Designing a minibinder against a Leptospira VOC family protein

The target is a VOC family protein from Leptospira, or possibly one domain of it. Its binding site spans several strands and the loops beside them, mixing charged and polar side chains with aromatic rings.

The target sequence is: MPEQNVSRNKTLNLYSINLAGGENCSEPLHFYQSILGGKVLKESFGHAELELQSGLRIVFSKETEHCPVRGGTLTLHMSQNDPIDRILSHCQLLQDVPTQGYSLYEDHWGNWIWLYFAKN

The starting binder has 89 residues: GEAEIEYIMAKVRAVVARLRPVPKGDVEKRAVIEPELRVWADKLQDPINIAYKQLHAAEDDGDEAEQARLEAKLAEMEEVEEQAMTLLQ

The binder's second helix runs from the target's K62 to C67 loop, past H47 and E49, to Y15 and R57. Its third helix lies against target S44 and F45. Each round mutates the baseline, meaning the best binder so far. All structures and outcomes here are computed predictions, with no experiment behind them.

Should D to K at position 42, D to H at position 46 and Q to M at position 89 be avoided as a set? Yes, predicted binding drops sharply. In the baseline, D42 forms a salt bridge with target K62, D46 hydrogen bonds to target T64 and H66, and Q89 rests on target F45. The variant cannot be placed reliably. Repulsion between the new lysine and target K62 is one plausible cause.

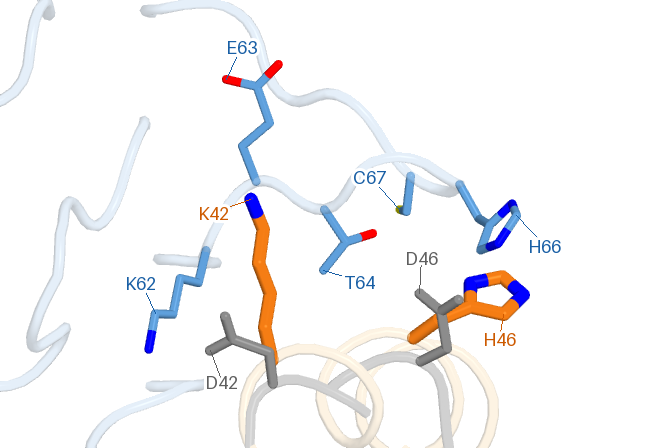
D to H at position 46 and D to K at position 42 appear near target K62, T64 and H66, with old side chains gray, new ones orange and target residues blue. Only one of the repeated predictions is pictured each time, with dashes for its possible hydrogen bonds; the text follows the consensus of the predictions, so the two can differ.

Would D to Q at position 42, Q to Y at position 45 and D to S at position 46 count as affinity maturation? No, predicted affinity erodes badly. Both acids facing the target loop are gone, and a bulky ring replaces binder Q45, which hydrogen bonds to the backbone of target G46. No dependable complex emerges to show which change matters most.

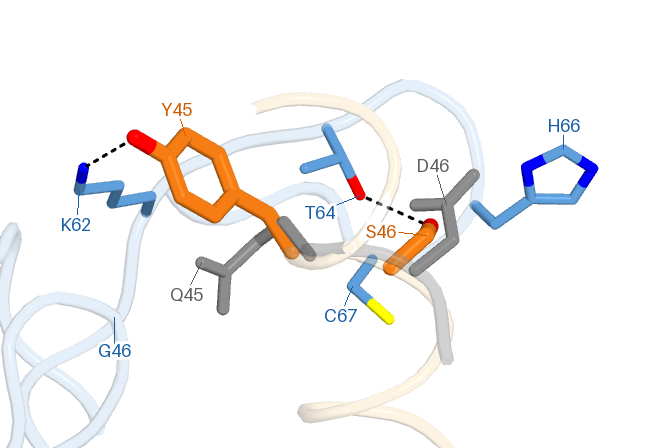
D to S at position 46 and Q to Y at position 45 are shown with target G46, T64 and H66.

If we swap in E to K at position 59, does the binder hold on any differently? Yes, it is predicted to hold better, and this becomes the baseline. Binder E59 hydrogen bonds to target Y15 and pairs with target R57, whereas lysine only grazes Y15. Those losses do not explain the gain, though a new salt bridge between binder R38 and target E23 may contribute.

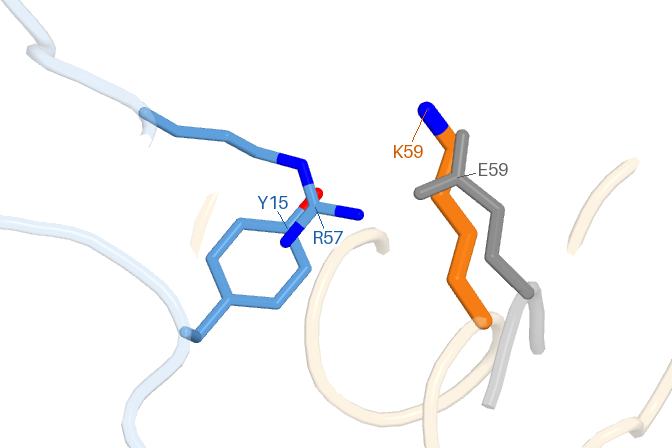
E to K at position 59 is shown with target Y15 and R57.

If K to A at position 53, D to V at position 60 and E to Q at position 81 were made, would binding suffer? No, modelled binding improves greatly, and all three carry forward. Binder V60 packs against target Y15, where the aspartate only brushes target N13. Meanwhile position 53 lets go of target C67, position 81 loses a hydrogen bond to the target's G46 backbone, and binder Q89 leaves target F45. A nonpolar valine against a ring is an appealing explanation, but it is not tested alone.

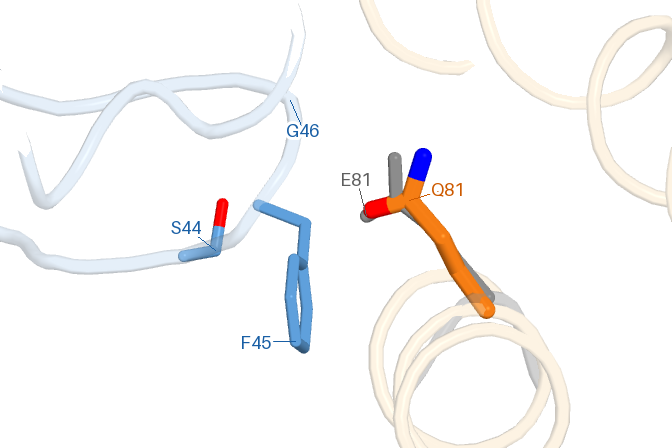
E to Q at position 81 is shown with target S44, F45 and G46.

Which way do A to S at position 31, K to E at position 59 and T to V at position 86 shift affinity? Neither way; predicted affinity is about the same, so the baseline stays. Binder E59 regains its bonds to target Y15 and R57, V86 sits closer against target F45, and position 31 remains out of contact. Added contacts need not add up to a better design.

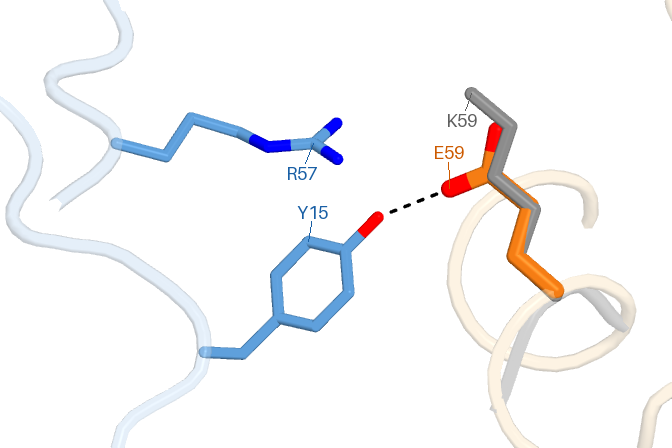
K to E at position 59 is shown beside target Y15 and R57.

Should we avoid combining K to Q at position 11, P to K at position 47 and K to E at position 59? No, this boosts predicted binding and becomes the baseline. Binder E59 again engages target Y15 and R57, while positions 11 and 47 make no lasting target contact before or after. Binder D46 gains a hydrogen bond to the target's E65 backbone and Q89 returns to target F45, although binder Q45 and E82 shed contacts. Removing a proline may steady the second helix, but the credit belongs to the set.

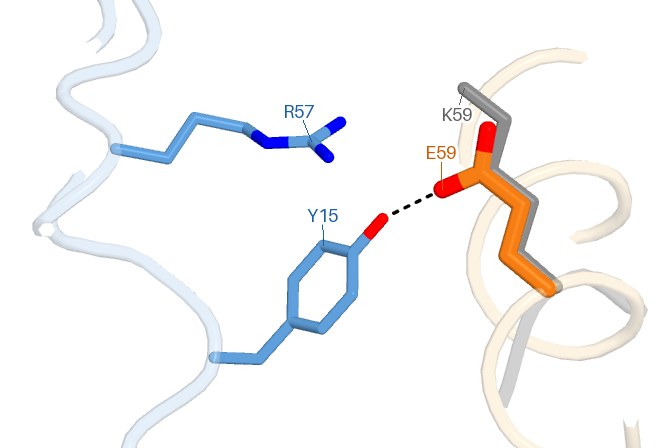
K to E at position 59 is drawn with target Y15 and R57.

Would R to E at position 38, H to Y at position 56 and E to D at position 78 mature affinity? No, computed affinity falls steeply. The charge reversal at 38 removes the salt bridge to target E23, and the shorter acid at 78 loses the hydrogen bond to target S44. Binder Y56 keeps the histidine's contacts with target Y15 and E49 and adds a bond to target H47, so the other two mutations look the likelier culprits.

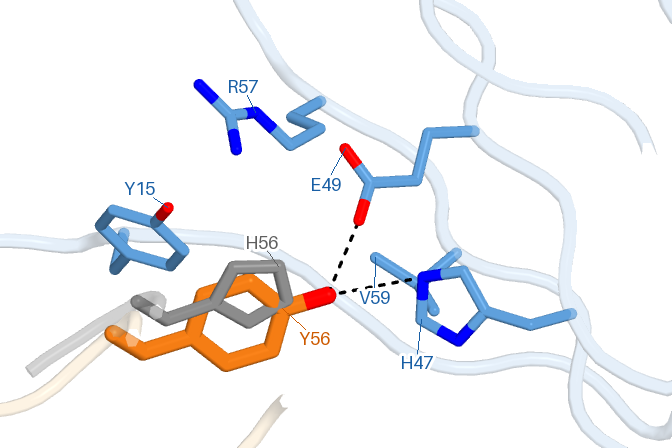
H to Y at position 56 is shown with target Y15, H47 and E49.

With Y to F at position 52, H to V at position 56 and E to F at position 59, does the binder's grip change? Yes, its predicted hold is much weaker. Position 52 still lies against target K42 and H47, and positions 56 and 59 still touch target Y15. However, their polar bonds to target E49, Y15 and R57 vanish, and binder V60 leaves Y15. This suggests that nonpolar packing cannot replace polar partners on this partly charged patch.

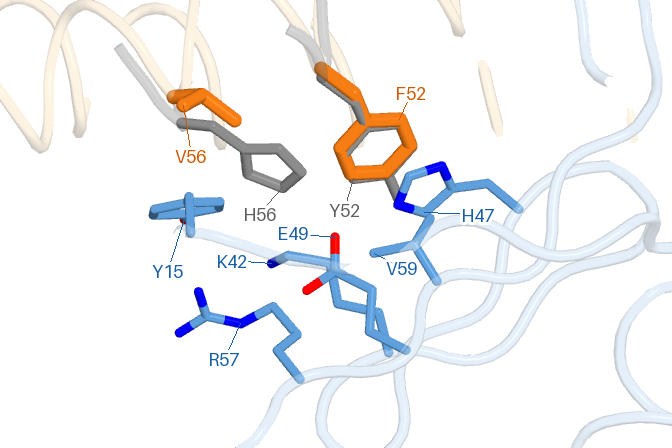
Y to F at position 52 and H to V at position 56 are shown with target Y15, K42, H47 and E49.

Would binding suffer from D to N at position 46, N to L at position 49 and H to F at position 56? Yes, severely, according to the prediction. In the baseline, D46 and N49 hydrogen bond to the loop around target T64, and H56 to target E49. The variant docks differently: N46 bonds to target E27 and H108, L49 settles by target F31 and W109, and F56 by target I35 and I87. The greasier face may suit another surface.

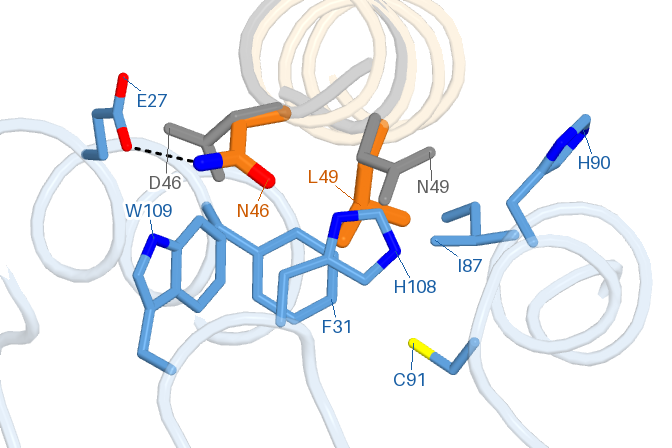
N to L at position 49 and D to N at position 46 appear near target E27, F31 and H108, with the old binder laid onto the new pose.

In which direction do D to G at position 42, D to E at position 46 and N to R at position 49 move affinity? Downward, by a large predicted margin. Binder E46 preserves the aspartate's hydrogen bonds, but glycine gives up the salt bridge to target K62 and may loosen the helix. Binder R49 trades bonds to target T64 and the K62 backbone for one to the C67 backbone. Keeping an acid at 46 is apparently not enough.

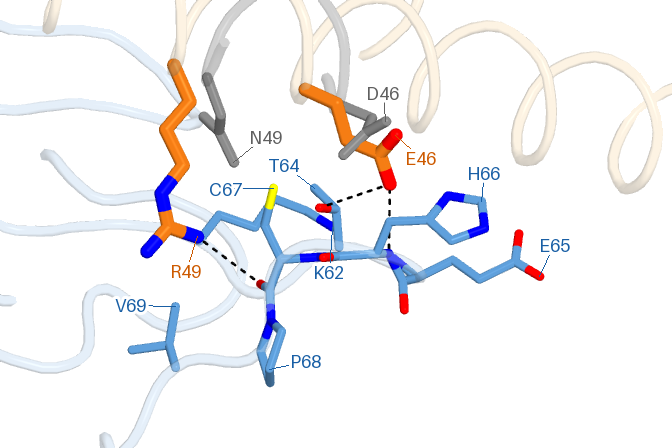
D to E at position 46 and N to R at position 49 are shown with target K62, T64, H66 and C67.

Should E to S at position 78 be avoided? Yes, predicted binding drops. The glutamate reaches from the third helix to hydrogen bond with target S44, while serine makes no stable contact. This lone mutation shows that the position matters in the model. Since aspartate also loses the bond, reach is probably part of the reason.

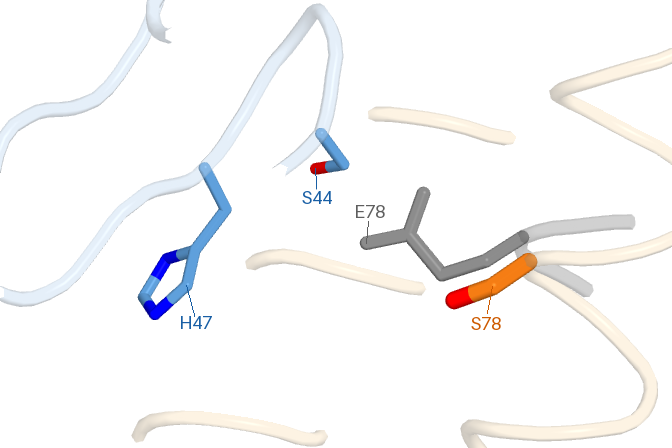
E to S at position 78 is shown with target S44 and H47.

Do Q to D at position 45, D to H at position 46 and E to K at position 59 amount to affinity maturation? No, predicted affinity erodes heavily, and no convincing binding mode remains. The mutations replace binder Q45, which rests on target G46 and T64, along with the acids that engage target H66 and R57. Lysine at 59 helps on its own in an earlier baseline, so suspicion falls on positions 45 and 46.

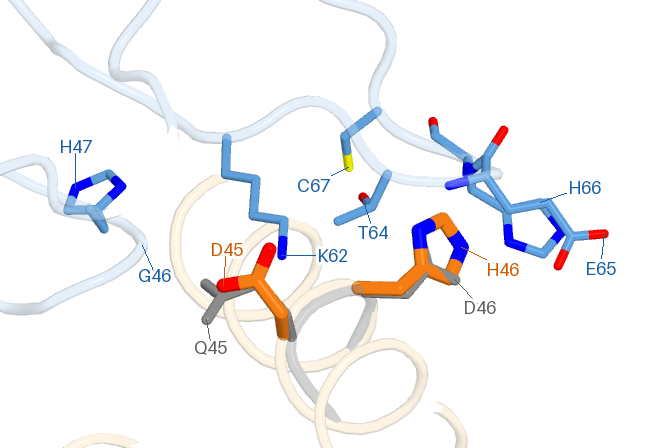
D to H at position 46 and Q to D at position 45 are overlaid on the earlier pose near target G46, T64 and H66.

If we swap in A to M at position 57, is the binder's hold any different? Not really; the prediction is much as before, and alanine stays. Although this position adjoins binder H56 on the second helix, neither side chain makes sustained contact with the target, which probably explains the indifference.

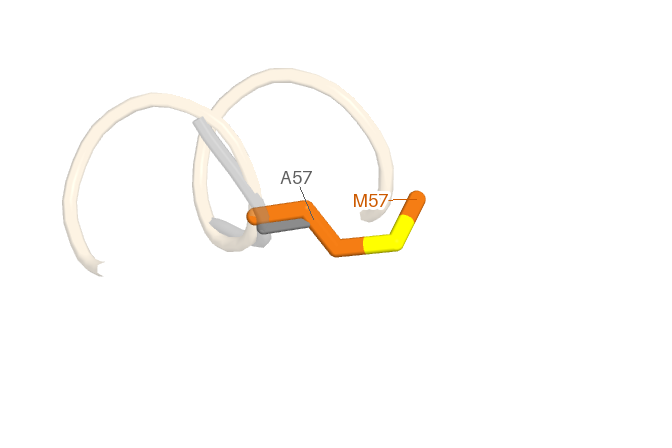
A to M at position 57 is shown with no target residue close enough to draw.

If Q to L at position 45, D to Q at position 46 and T to I at position 86 were made, would binding suffer? Yes, it is expected to suffer greatly. In the baseline, T86 only skims target F45, whereas Q45 lies on target G46 and T64, and D46 bonds to target T64, E65 and H66. The variant's placement is uncertain, but disturbing these loop contacts seems the likelier cause.

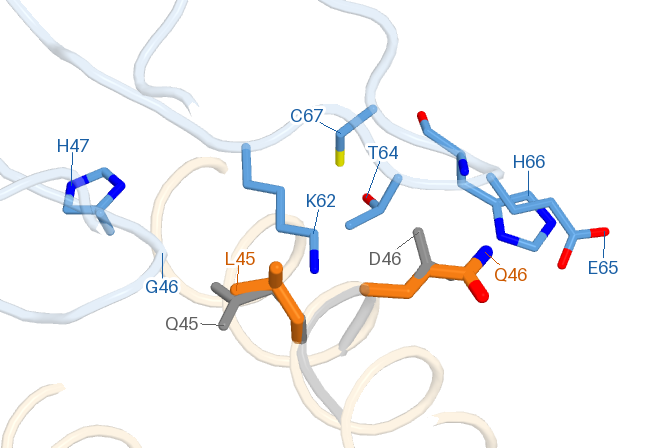
D to Q at position 46 and Q to L at position 45 are overlaid on the earlier pose near target G46, T64 and H66.

Which way does affinity go with Y to W at position 52, E to Q at position 78 and E to R at position 82? Far downward, in the prediction. Binder Y52 normally fits against target K42 and H47, E78 bonds to target S44, and E82 just reaches target F45. The larger ring or the loss of two acids could be responsible, but there is no trustworthy structure to tell us.

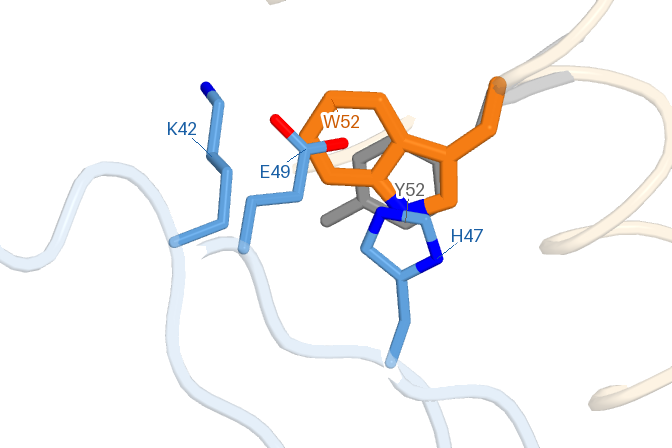
Y to W at position 52 is overlaid on the earlier pose near target K42, H47 and E49.

Should the combination of Y to L at position 52, E to M at position 78 and E to M at position 82 be avoided? Yes, modelled binding plunges, and the binder finds no clear seat. Leucine lacks the flat ring that meets target K42 and H47, and methionine is a poor substitute for the acid bonded to target S44. Either may matter more than the light touch of position 82 on target F45.

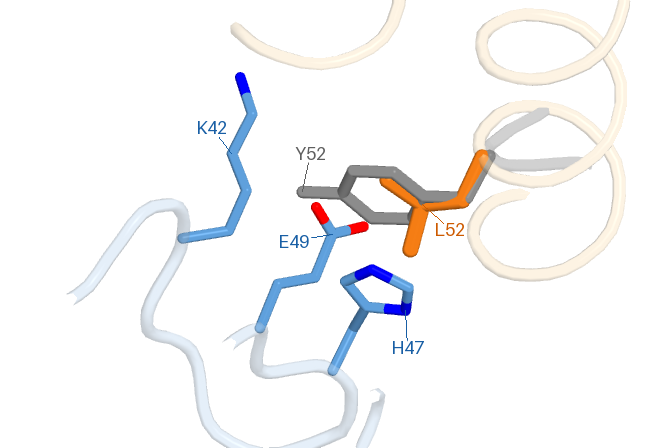
Y to L at position 52 is overlaid on the earlier pose near target K42, H47 and E49.

Would Q to E at position 89 be an affinity-maturing mutation? No, predicted affinity stays roughly flat, and the baseline keeps glutamine. At the binder's tail, both side chains lean on target F45. Their shapes are similar, and this contact seems to care little about the added charge.

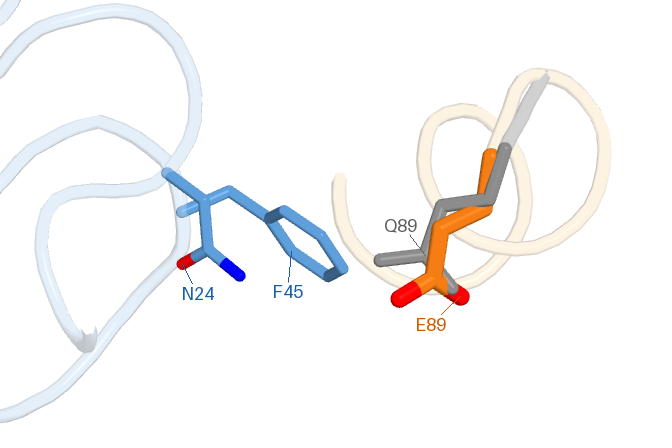
Q to E at position 89 is shown with target N24 and F45.

Does the binder hold differently with Q to H at position 45, I to L at position 50 and H to N at position 56? Yes, it is predicted to lose much of its hold. These mutations span the second helix, where Q45 meets target G46 and T64, I50 meets target H66, and H56 engages target Y15 and E49. The new contacts cannot be modelled reliably, so the cause stays unresolved.

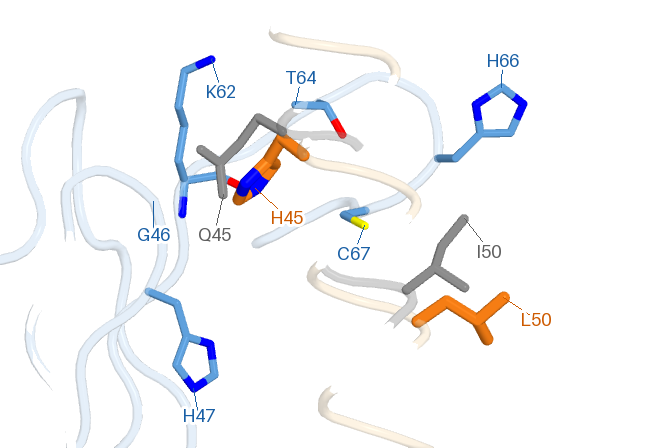
Q to H at position 45 and I to L at position 50 are shown with target G46, T64 and H66.

The best design overall is the baseline set in the sixth round: GEAEIEYIMAQVRAVVARLRPVPKGDVEKRAVIEPELRVWADKLQDKINIAYAQLHAAEVDGDEAEQARLEAKLAEMEEVQEQAMTLLQ

It carries K to Q at position 11, P to K at position 47, K to A at position 53, D to V at position 60 and E to Q at position 81, with position 59 back at its original glutamate. Its interface is modelled with confidence, and it is predicted to bind far better than the start.

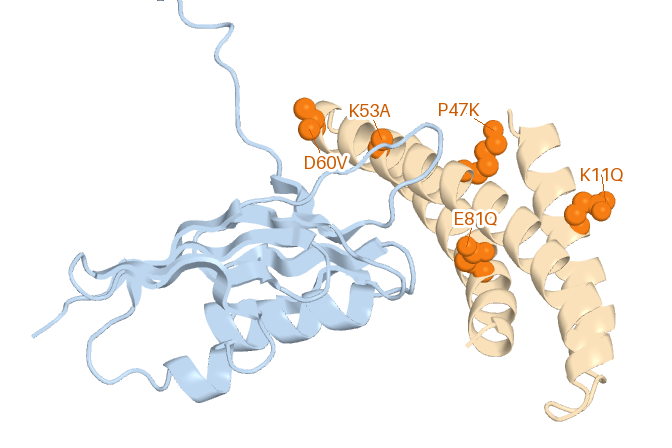
The whole final complex shows the target in pale blue and the binder in pale orange, with side chains that differ from the start as orange spheres.

Against the target's K62 to C67 loop, the predictions favor a largely polar helix face: an acid at binder position 42 for target K62, glutamine at 45, and aspartate at 46 and asparagine at 49 for hydrogen bonds, with I50 against target H66. Nearby, binder R38 supplies a positive partner for target E23. Every variant that replaces binder D46 fares far worse, though none changes it alone.

Farther along, they favor tyrosine at 52 against target K42 and H47, histidine at 56 for target E49, and a small nonpolar residue such as valine at 60 for target Y15. Position 59 is less settled, since both glutamate and lysine appear in improved designs. From the third helix onward, they favor a long acid at 78 for target S44, with binder M85 and either glutamine or glutamate at 89 covering target F45.

The predictions argue against shortening binder E78 and, on the evidence of combined mutations, against reversing paired charges at 38 and 42, reshaping the ring at 52, or trading the second helix's hydrogen bonding side chains for nonpolar ones.